A tyrosine on a helix, followed by a run of alanine, methionine and leucine side chains, marks the binding site on the Na+-translocating membrane potential-generating system MpsC domain-containing protein from Nitrospira. The binder is an antibody Fv, numbered sequentially along each chain. Every complex described here is a computed model, and every outcome is a prediction rather than a measurement.

Target sequence: MARVLSNKAEIEYAVMLAVLDFQTEFMKSGYSHVQAHAYDELIYVTSARSTSIPAEKELARSTDGHELLRRFHRALFDSCQHVLRGRIEQAIGVKVQNIVTDLDPEAGLSTVVIKLLEPITQSSTH

Starting design: VH: QVQLQESGPGLVKPSQTLSLTCSFSGFSFSIGAFAIGWIRQPSGKGLEWLAYIKSSDSSNYNPSLKSRLTISKDTSKNQVSLKITSVTAADTAVYFCARSIYKLFDYWGQGTLVTVSS VL: DIQMTQSTSSLSASVGDRVTITCRASQRIGGLLAWYQQKPGKAVKLLIYYTMLLLSGVPSRFSGSGSGTDYTLTISSLQQEDFATYFCQQLYSSTPTFGQGTKLEIK

Here is the predicted structure of the unmutated complex.
Amino acid sequence: MARVLSNKAEIEYAVMLAVLDFQTEFMKSGYSHVQAHAYDELIYVTSARSTSIPAEKELARSTDGHELLRRFHRALFDSCQHVLRGRIEQAIGVKVQNIVTDLDPEAGLSTVVIKLLEPITQSSTH
Amino acid sequence: QVQLQESGPGLVKPSQTLSLTCSFSGFSFSIGAFAIGWIRQPSGKGLEWLAYIKSSDSSNYNPSLKSRLTISKDTSKNQVSLKITSVTAADTAVYFCARSIYKLFDYWGQGTLVTVSS
Amino acid sequence: DIQMTQSTSSLSASVGDRVTITCRASQRIGGLLAWYQQKPGKAVKLLIYYTMLLLSGVPSRFSGSGSGTDYTLTISSLQQEDFATYFCQQLYSSTPTFGQGTKLEIK
Repeated sequence: MARVLSNKAEIEYAVMLAVLDFQTEFMKSGYSHVQAHAYDELIYVTSARSTSIPAEKELARSTDGHELLRRFHRALFDSCQHVLRGRIEQAIGVKVQNIVTDLDPEAGLSTVVIKLLEPITQSSTH
Repeated sequence: QVQLQESGPGLVKPSQTLSLTCSFSGFSFSIGAFAIGWIRQPSGKGLEWLAYIKSSDSSNYNPSLKSRLTISKDTSKNQVSLKITSVTAADTAVYFCARSIYKLFDYWGQGTLVTVSS
Repeated sequence: DIQMTQSTSSLSASVGDRVTITCRASQRIGGLLAWYQQKPGKAVKLLIYYTMLLLSGVPSRFSGSGSGTDYTLTISSLQQEDFATYFCQQLYSSTPTFGQGTKLEIK
């Protein structure tokens, strides 16, 4: 069991950087904070965007604008998520079942949830 | 704790081949995002990236030096080696190995000085 | 190759000073920039990646900023252990390149 725990932090770090690199390349955002947490077959990556478009913030104040921005974010992500999927699978050696994303456009918080086909805590001893 | 240590010959004559070895521990090199890279620093000058290699044998070289560089690994010994052929005085430098992830070098060895005498 | 230029090779400062070190890229690099600290006889340390993200364990007095081609590292209140050489590195191209370094010396 100790070997499974020793790999968790390294996998979280590798996935965090994969998501950050992808978001910077394809979403063209800057970030002030990023972290990743893995729980069995789920990996959560949370990012705080440091850049904003003032018009985007104004749009986010209404219910309709808020939902439009969230749907736009998901659509952009989904159009190129196969790149992220491949990078994660190559980085950690575990197949990805699904990736979902959400944006809180008013808070500037982005969440990526990665579901693996098997838990990352499944042992690979050194 | 992640540790890397370089070993090398100290002194090499011009036109010979320089061989360097990096011994590393404290992380799972089998995680595919990790690589071991080599960076050098001539006295009083900046850093120059040379090459890196992943456990899959995927490697990448500085294009300006690629014809003289060979990087290889021995995963059973946790070692990565770099060879530089046809050395000249311009290859005199401190050589570092470092762990690479997404082009970041987050852990470095202390470096080993190699002098090419003319 | 993307050239990284640190126009100041040496700075003198006192403990408690606010220090700013600059780095310029030969083209836009989209915030893909890291900062490193080097002390003689010691391993190089990564401090900051992606312009402003601090590596775990790096003191909060270190901060990074910039965009496009112009980037800075700031130490808000210099400590004795901060006297070192600082290098920037671009993460944009497949060939990593570094600035020449800025040596921070005690006055």

That tyrosine, target Y13, meets heavy F34, I101 and D106 in the starting model. Further along the helix, target L17 lies against CDR-H3 and light Y49, while light Y50 covers target L20, D21 and T24. CDR-H1 reaches target E10 and A91 at one end of the site, and CDR-L2 reaches the target strand from S32 to V34 at the other. Each variant is made from the running best and compared with it.

The first round changes Y to Q at heavy position 102 and comes out far behind in the prediction. The tyrosine rests against target L17 and A18, whereas the glutamine variant cannot be placed reliably. A flexible polar side chain is probably a poor substitute for a ring on this nonpolar patch.

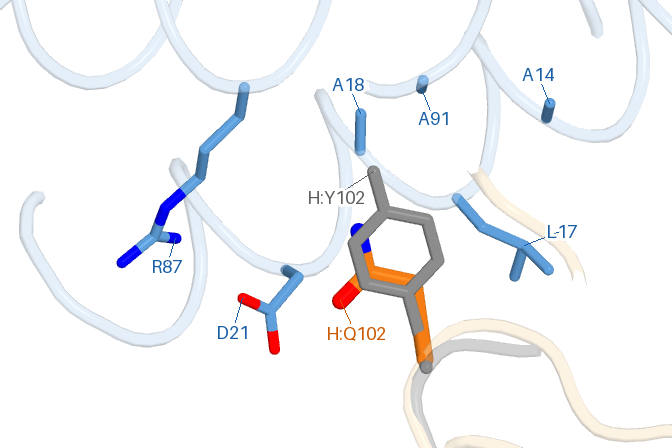
Y (gray) to Q (orange) at heavy position 102, overlaid on the earlier pose, with target residues including L17 and A18 in blue. Throughout, dashed lines are the polar contacts of just the one model drawn; some don't hold up in repeat predictions, and the text doesn't count them.

A to M at heavy position 33 is predicted to be very harmful. The alanine sits against target A91, and their backbones share a hydrogen bond. With methionine the binding mode becomes uncertain, suggesting that this close approach leaves little room for a long side chain.

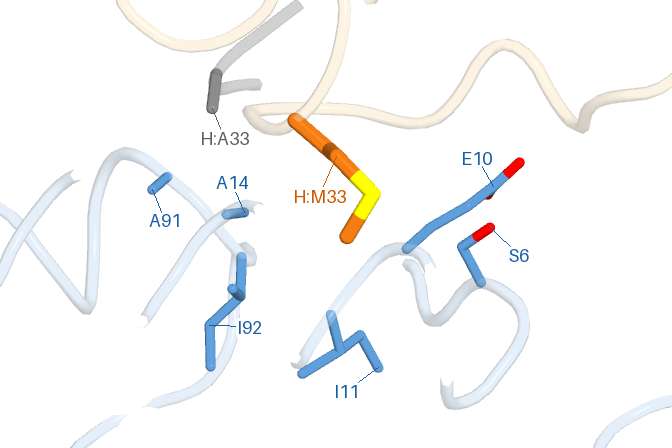
A to M at heavy position 33, near target E10, I11, A14 and A91.

D to T at heavy position 106 is expected to hurt badly. The aspartate both touches target Y13 and hydrogen-bonds to it, and no dependable complex emerges with threonine. A carboxylate accepts a tyrosine's hydroxyl hydrogen well, a role the shorter, neutral threonine may be unable to fill.

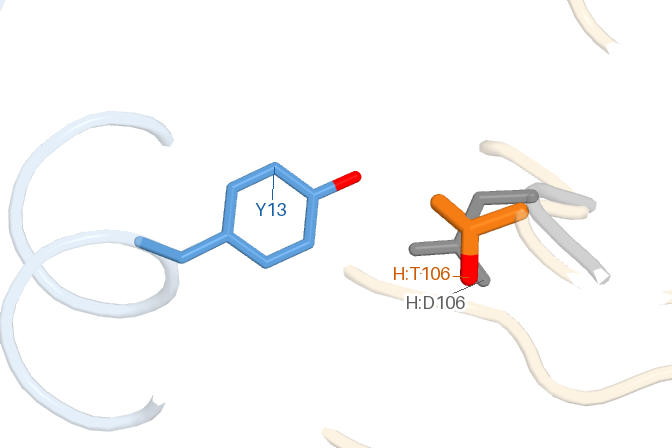
D to T at heavy position 106, overlaid on the earlier pose beside target Y13.

With G to V at heavy position 32, the design falls far behind in the prediction. The glycine forms a backbone-to-backbone hydrogen bond with target A91, but the valine variant has no well-defined placement. Branching so near the main chain may crowd or distort the loop.

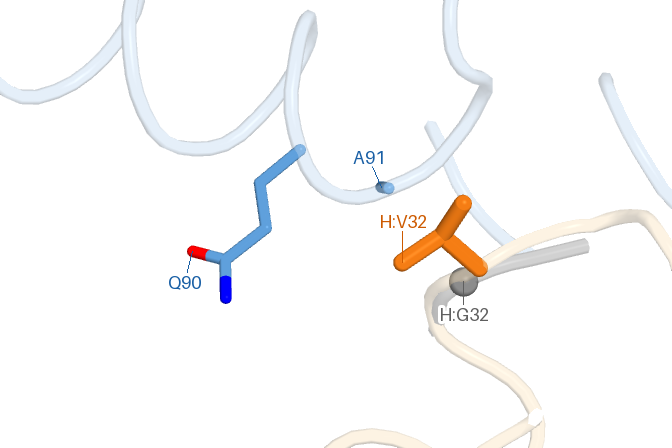
G to V at heavy position 32, with target Q90 and A91.

The next round pairs G to N at light position 30 with L to Q at light position 55, and it comes out ahead in the prediction. The glycine only grazes target T24, and the asparagine grazes both T24 and K28. The leucine brushes target Y13, while the glutamine has no consistent partner. Heavy L104 also loses its packing against target L17. These contacts do not explain the gain, and both mutations are carried forward.

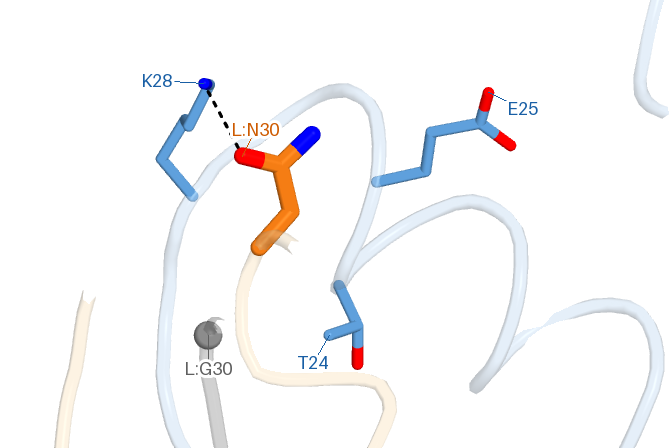
G to N at light position 30, with target T24, E25 and K28.

L to F at light position 53 is predicted to do severe harm. The leucine nestles among target L20, Y31, S32, H33 and V34, where helix meets strand. Phenylalanine leaves the complex poorly defined, perhaps because its larger, rigid ring does not fit that space.

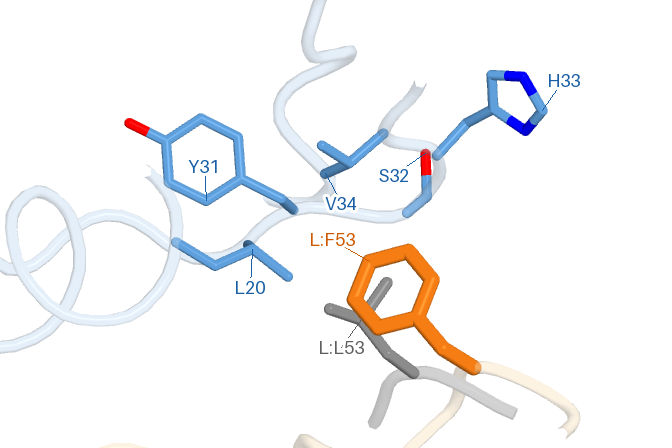
L to F at light position 53, with target L20 and Y31 through V34.

Together, F to M at heavy position 34 and K to R at heavy position 54 are expected to hurt greatly. The phenylalanine lies against target E10 and Y13, the lysine makes no lasting contact, and the double mutant has no trustworthy pose. Loss of the ring is the likelier cause, although neither mutation is tested alone.

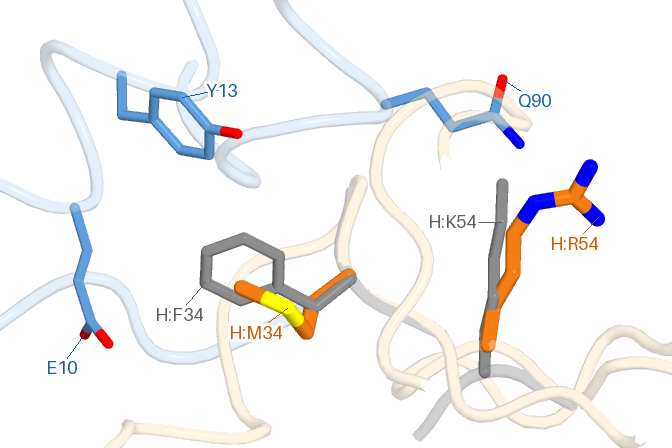
F to M at heavy position 34 and K to R at heavy position 54, overlaid on the earlier pose with target E10, Y13 and Q90.

L to T at light position 53 comes out behind in the prediction. Threonine still touches target L20 and adds a hydrogen bond to the Y31 backbone, but gives up the packing along the strand. Nearby, light M52 trades target S50 for G30, and light Y50 loses its hydrogen bond to target D21. The new polar contact apparently cannot replace leucine's nonpolar bulk.

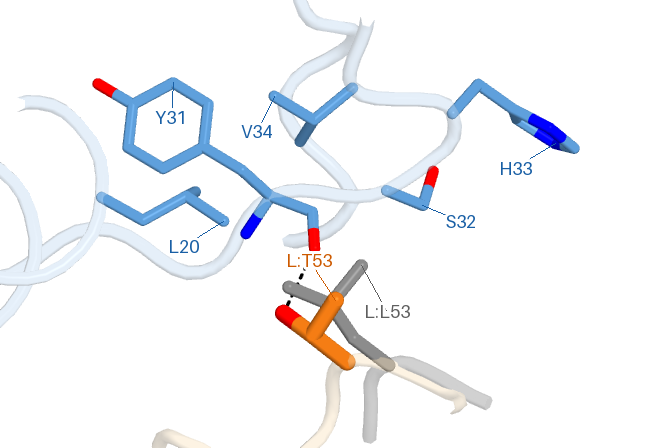
L to T at light position 53, with target L20 and Y31 through V34.

Combining G to S at heavy position 32 with I to V at heavy position 101 is predicted to be harmless but no better. Serine keeps the main-chain bond to target A91 and adds hydrogen bonds to the Q90 and A91 backbones. Isoleucine covers target Y13, A14 and L17, whereas valine retains only L17. A gain may offset a loss, or both may matter little. Neither mutation is kept.

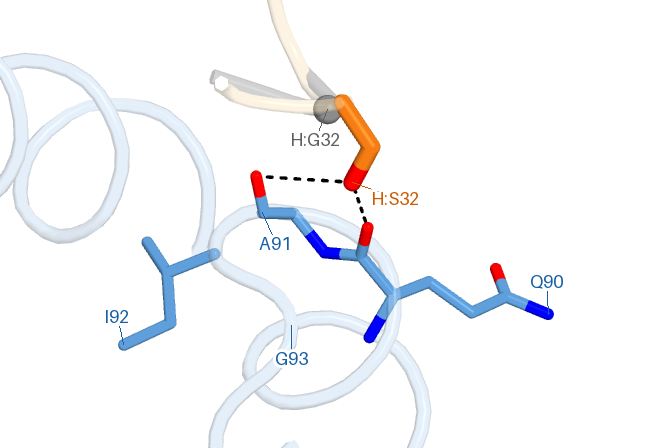
G to S at heavy position 32, with target Q90 through G93.

L to Y at light position 32 is expected to help. The leucine contacts only target T24. Tyrosine preserves that packing and hydrogen-bonds to both the side chain and backbone of target D21. A ring tipped with a hydroxyl seems well suited to this more polar end of the helix, and it joins the running best.

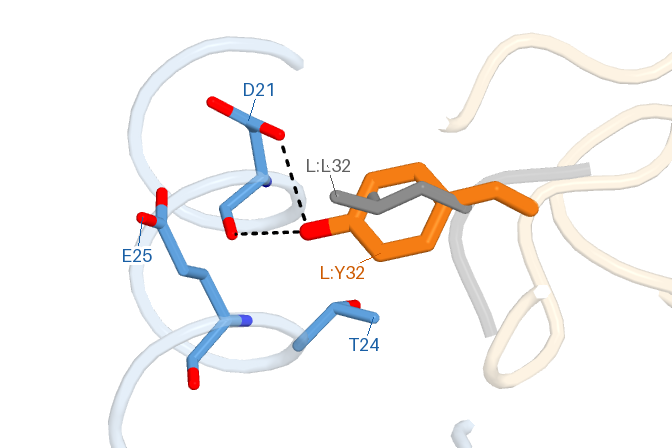
L to Y at light position 32, with target D21, T24 and E25.

Reverting N to G at light position 30 leaves the prediction about level. The faint contact with target K28 disappears while that with T24 remains. This suggests that light Q55 supplied the earlier paired gain, though the background now includes light Y32. The running best keeps its asparagine.

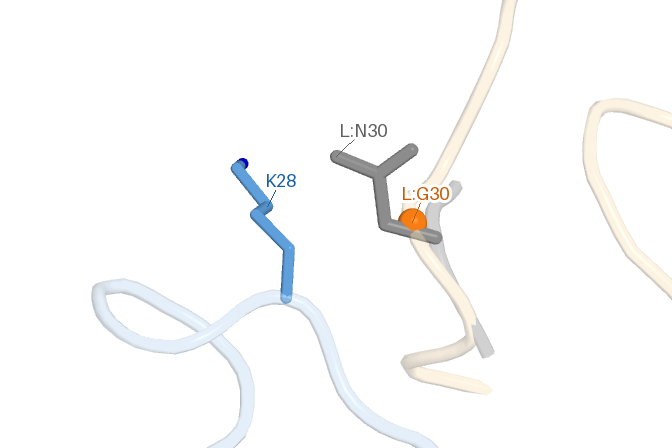
N to G at light position 30, beside target K28.

S to E at heavy position 100 is predicted to be helpful. Neither residue touches the target consistently, so the contacts offer no explanation. An effect on the shape or charge of CDR-H3 is possible. The glutamate is carried forward.

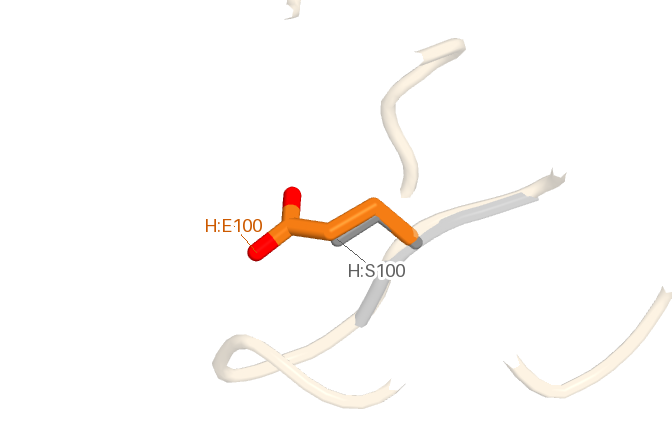
S to E at heavy position 100, with no target residue near enough to draw.

L to I at light position 53 is expected neither to help nor to hurt. Isoleucine holds on to target L20, Y31 and S32 but no longer packs against H33 and V34. A nonpolar side chain of the same size appears sufficient even without those contacts. Leucine stays.

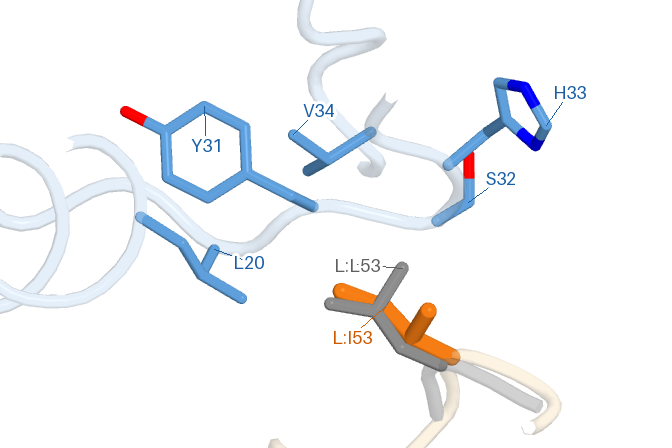
L to I at light position 53, with target L20 and Y31 through V34.

Changing D to L at heavy position 106 puts the design behind in the prediction. Leucine still leans on target Y13 but cannot make aspartate's hydrogen bond. The hydrogen bonds from heavy S28 to target E10 and from light Y50 to target D21 also go. In exchange, heavy I31 meets target I92, heavy R99 forms a salt bridge with target E10, and light Q55 hydrogen-bonds to target Y13. These seem not to compensate, which, with the threonine result, points to a preference for aspartate.

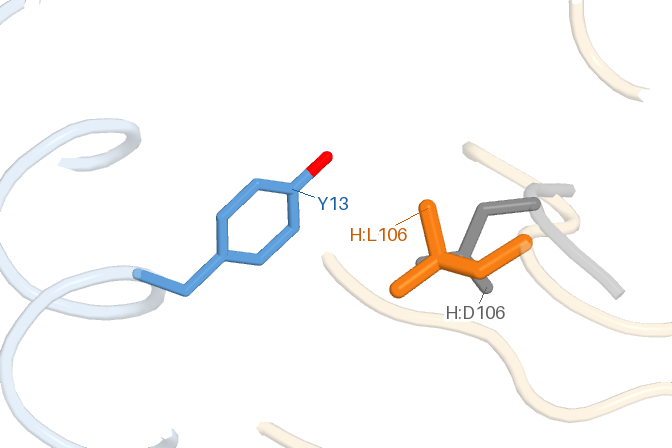
D to L at heavy position 106, beside target Y13.

I to L at heavy position 101 is predicted to be harmful. Both side chains cover target Y13, A14 and L17, yet with leucine, heavy S28 loses a hydrogen bond to target E10 and light Y50 loses its bond to target D21. The different branching may shift how the whole Fv sits. Isoleucine is retained.

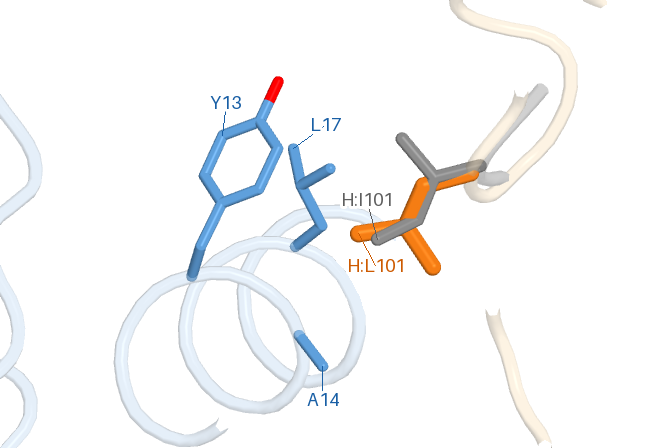
I to L at heavy position 101, with target Y13, A14 and L17.

Y to W at light position 49 comes out far behind in the prediction. This framework tyrosine presses against target M16, L17 and L20, and the tryptophan variant yields no convincing arrangement. The double ring is probably too bulky for the middle of the interface.

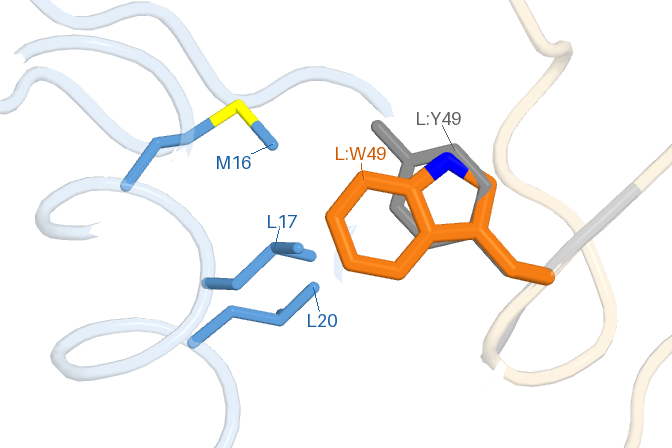
Y to W at light position 49, overlaid on the earlier pose with target M16, L17 and L20.

The best design overall comes from the twelfth round and is far ahead of the start in the prediction, with a confidently modelled interface. It carries light N30, Y32 and Q55 and heavy E100. In its model, light Y32 also hydrogen-bonds to the backbone of target E25, and heavy L104 rests against target L17 as it does at the start.

Final design: VH: QVQLQESGPGLVKPSQTLSLTCSFSGFSFSIGAFAIGWIRQPSGKGLEWLAYIKSSDSSNYNPSLKSRLTISKDTSKNQVSLKITSVTAADTAVYFCAREIYKLFDYWGQGTLVTVSS VL: DIQMTQSTSSLSASVGDRVTITCRASQRINGYLAWYQQKPGKAVKLLIYYTMLLQSGVPSRFSGSGSGTDYTLTISSLQQEDFATYFCQQLYSSTPTFGQGTKLEIK

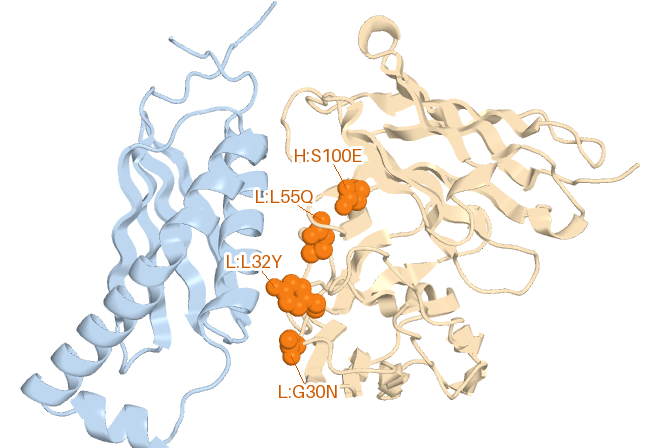
The whole final complex, with the target pale blue, the binder pale orange and the side chains that differ from the start as orange spheres.

Against this target, the predictions favor a closely fitted nonpolar core bordered by hydrogen bonds. Heavy I101 and Y102 and light Y49 cover the helix around target L17, while a medium-sized aliphatic residue, leucine or isoleucine, at light position 53 sits between target L20 and the strand. Target Y13 is best served by aspartate at heavy position 106, and probably by the ring of heavy F34. Around target D21 and T24, light Y32 combines packing with hydrogen bonding, as does the unmutated light Y50. Near target A91, small residues are preferred: glycine or possibly serine at heavy position 32, and alanine at 33. Heavy E100 and probably light Q55 are favored for reasons the contacts do not reveal.

The predictions disfavor bulky replacements at heavy positions 32 and 33, larger side chains at light positions 49 and 53, and the polar substitutions tried at heavy position 102 and light position 53. They also caution against giving up heavy D106, and against treating leucine as interchangeable with isoleucine at heavy position 101.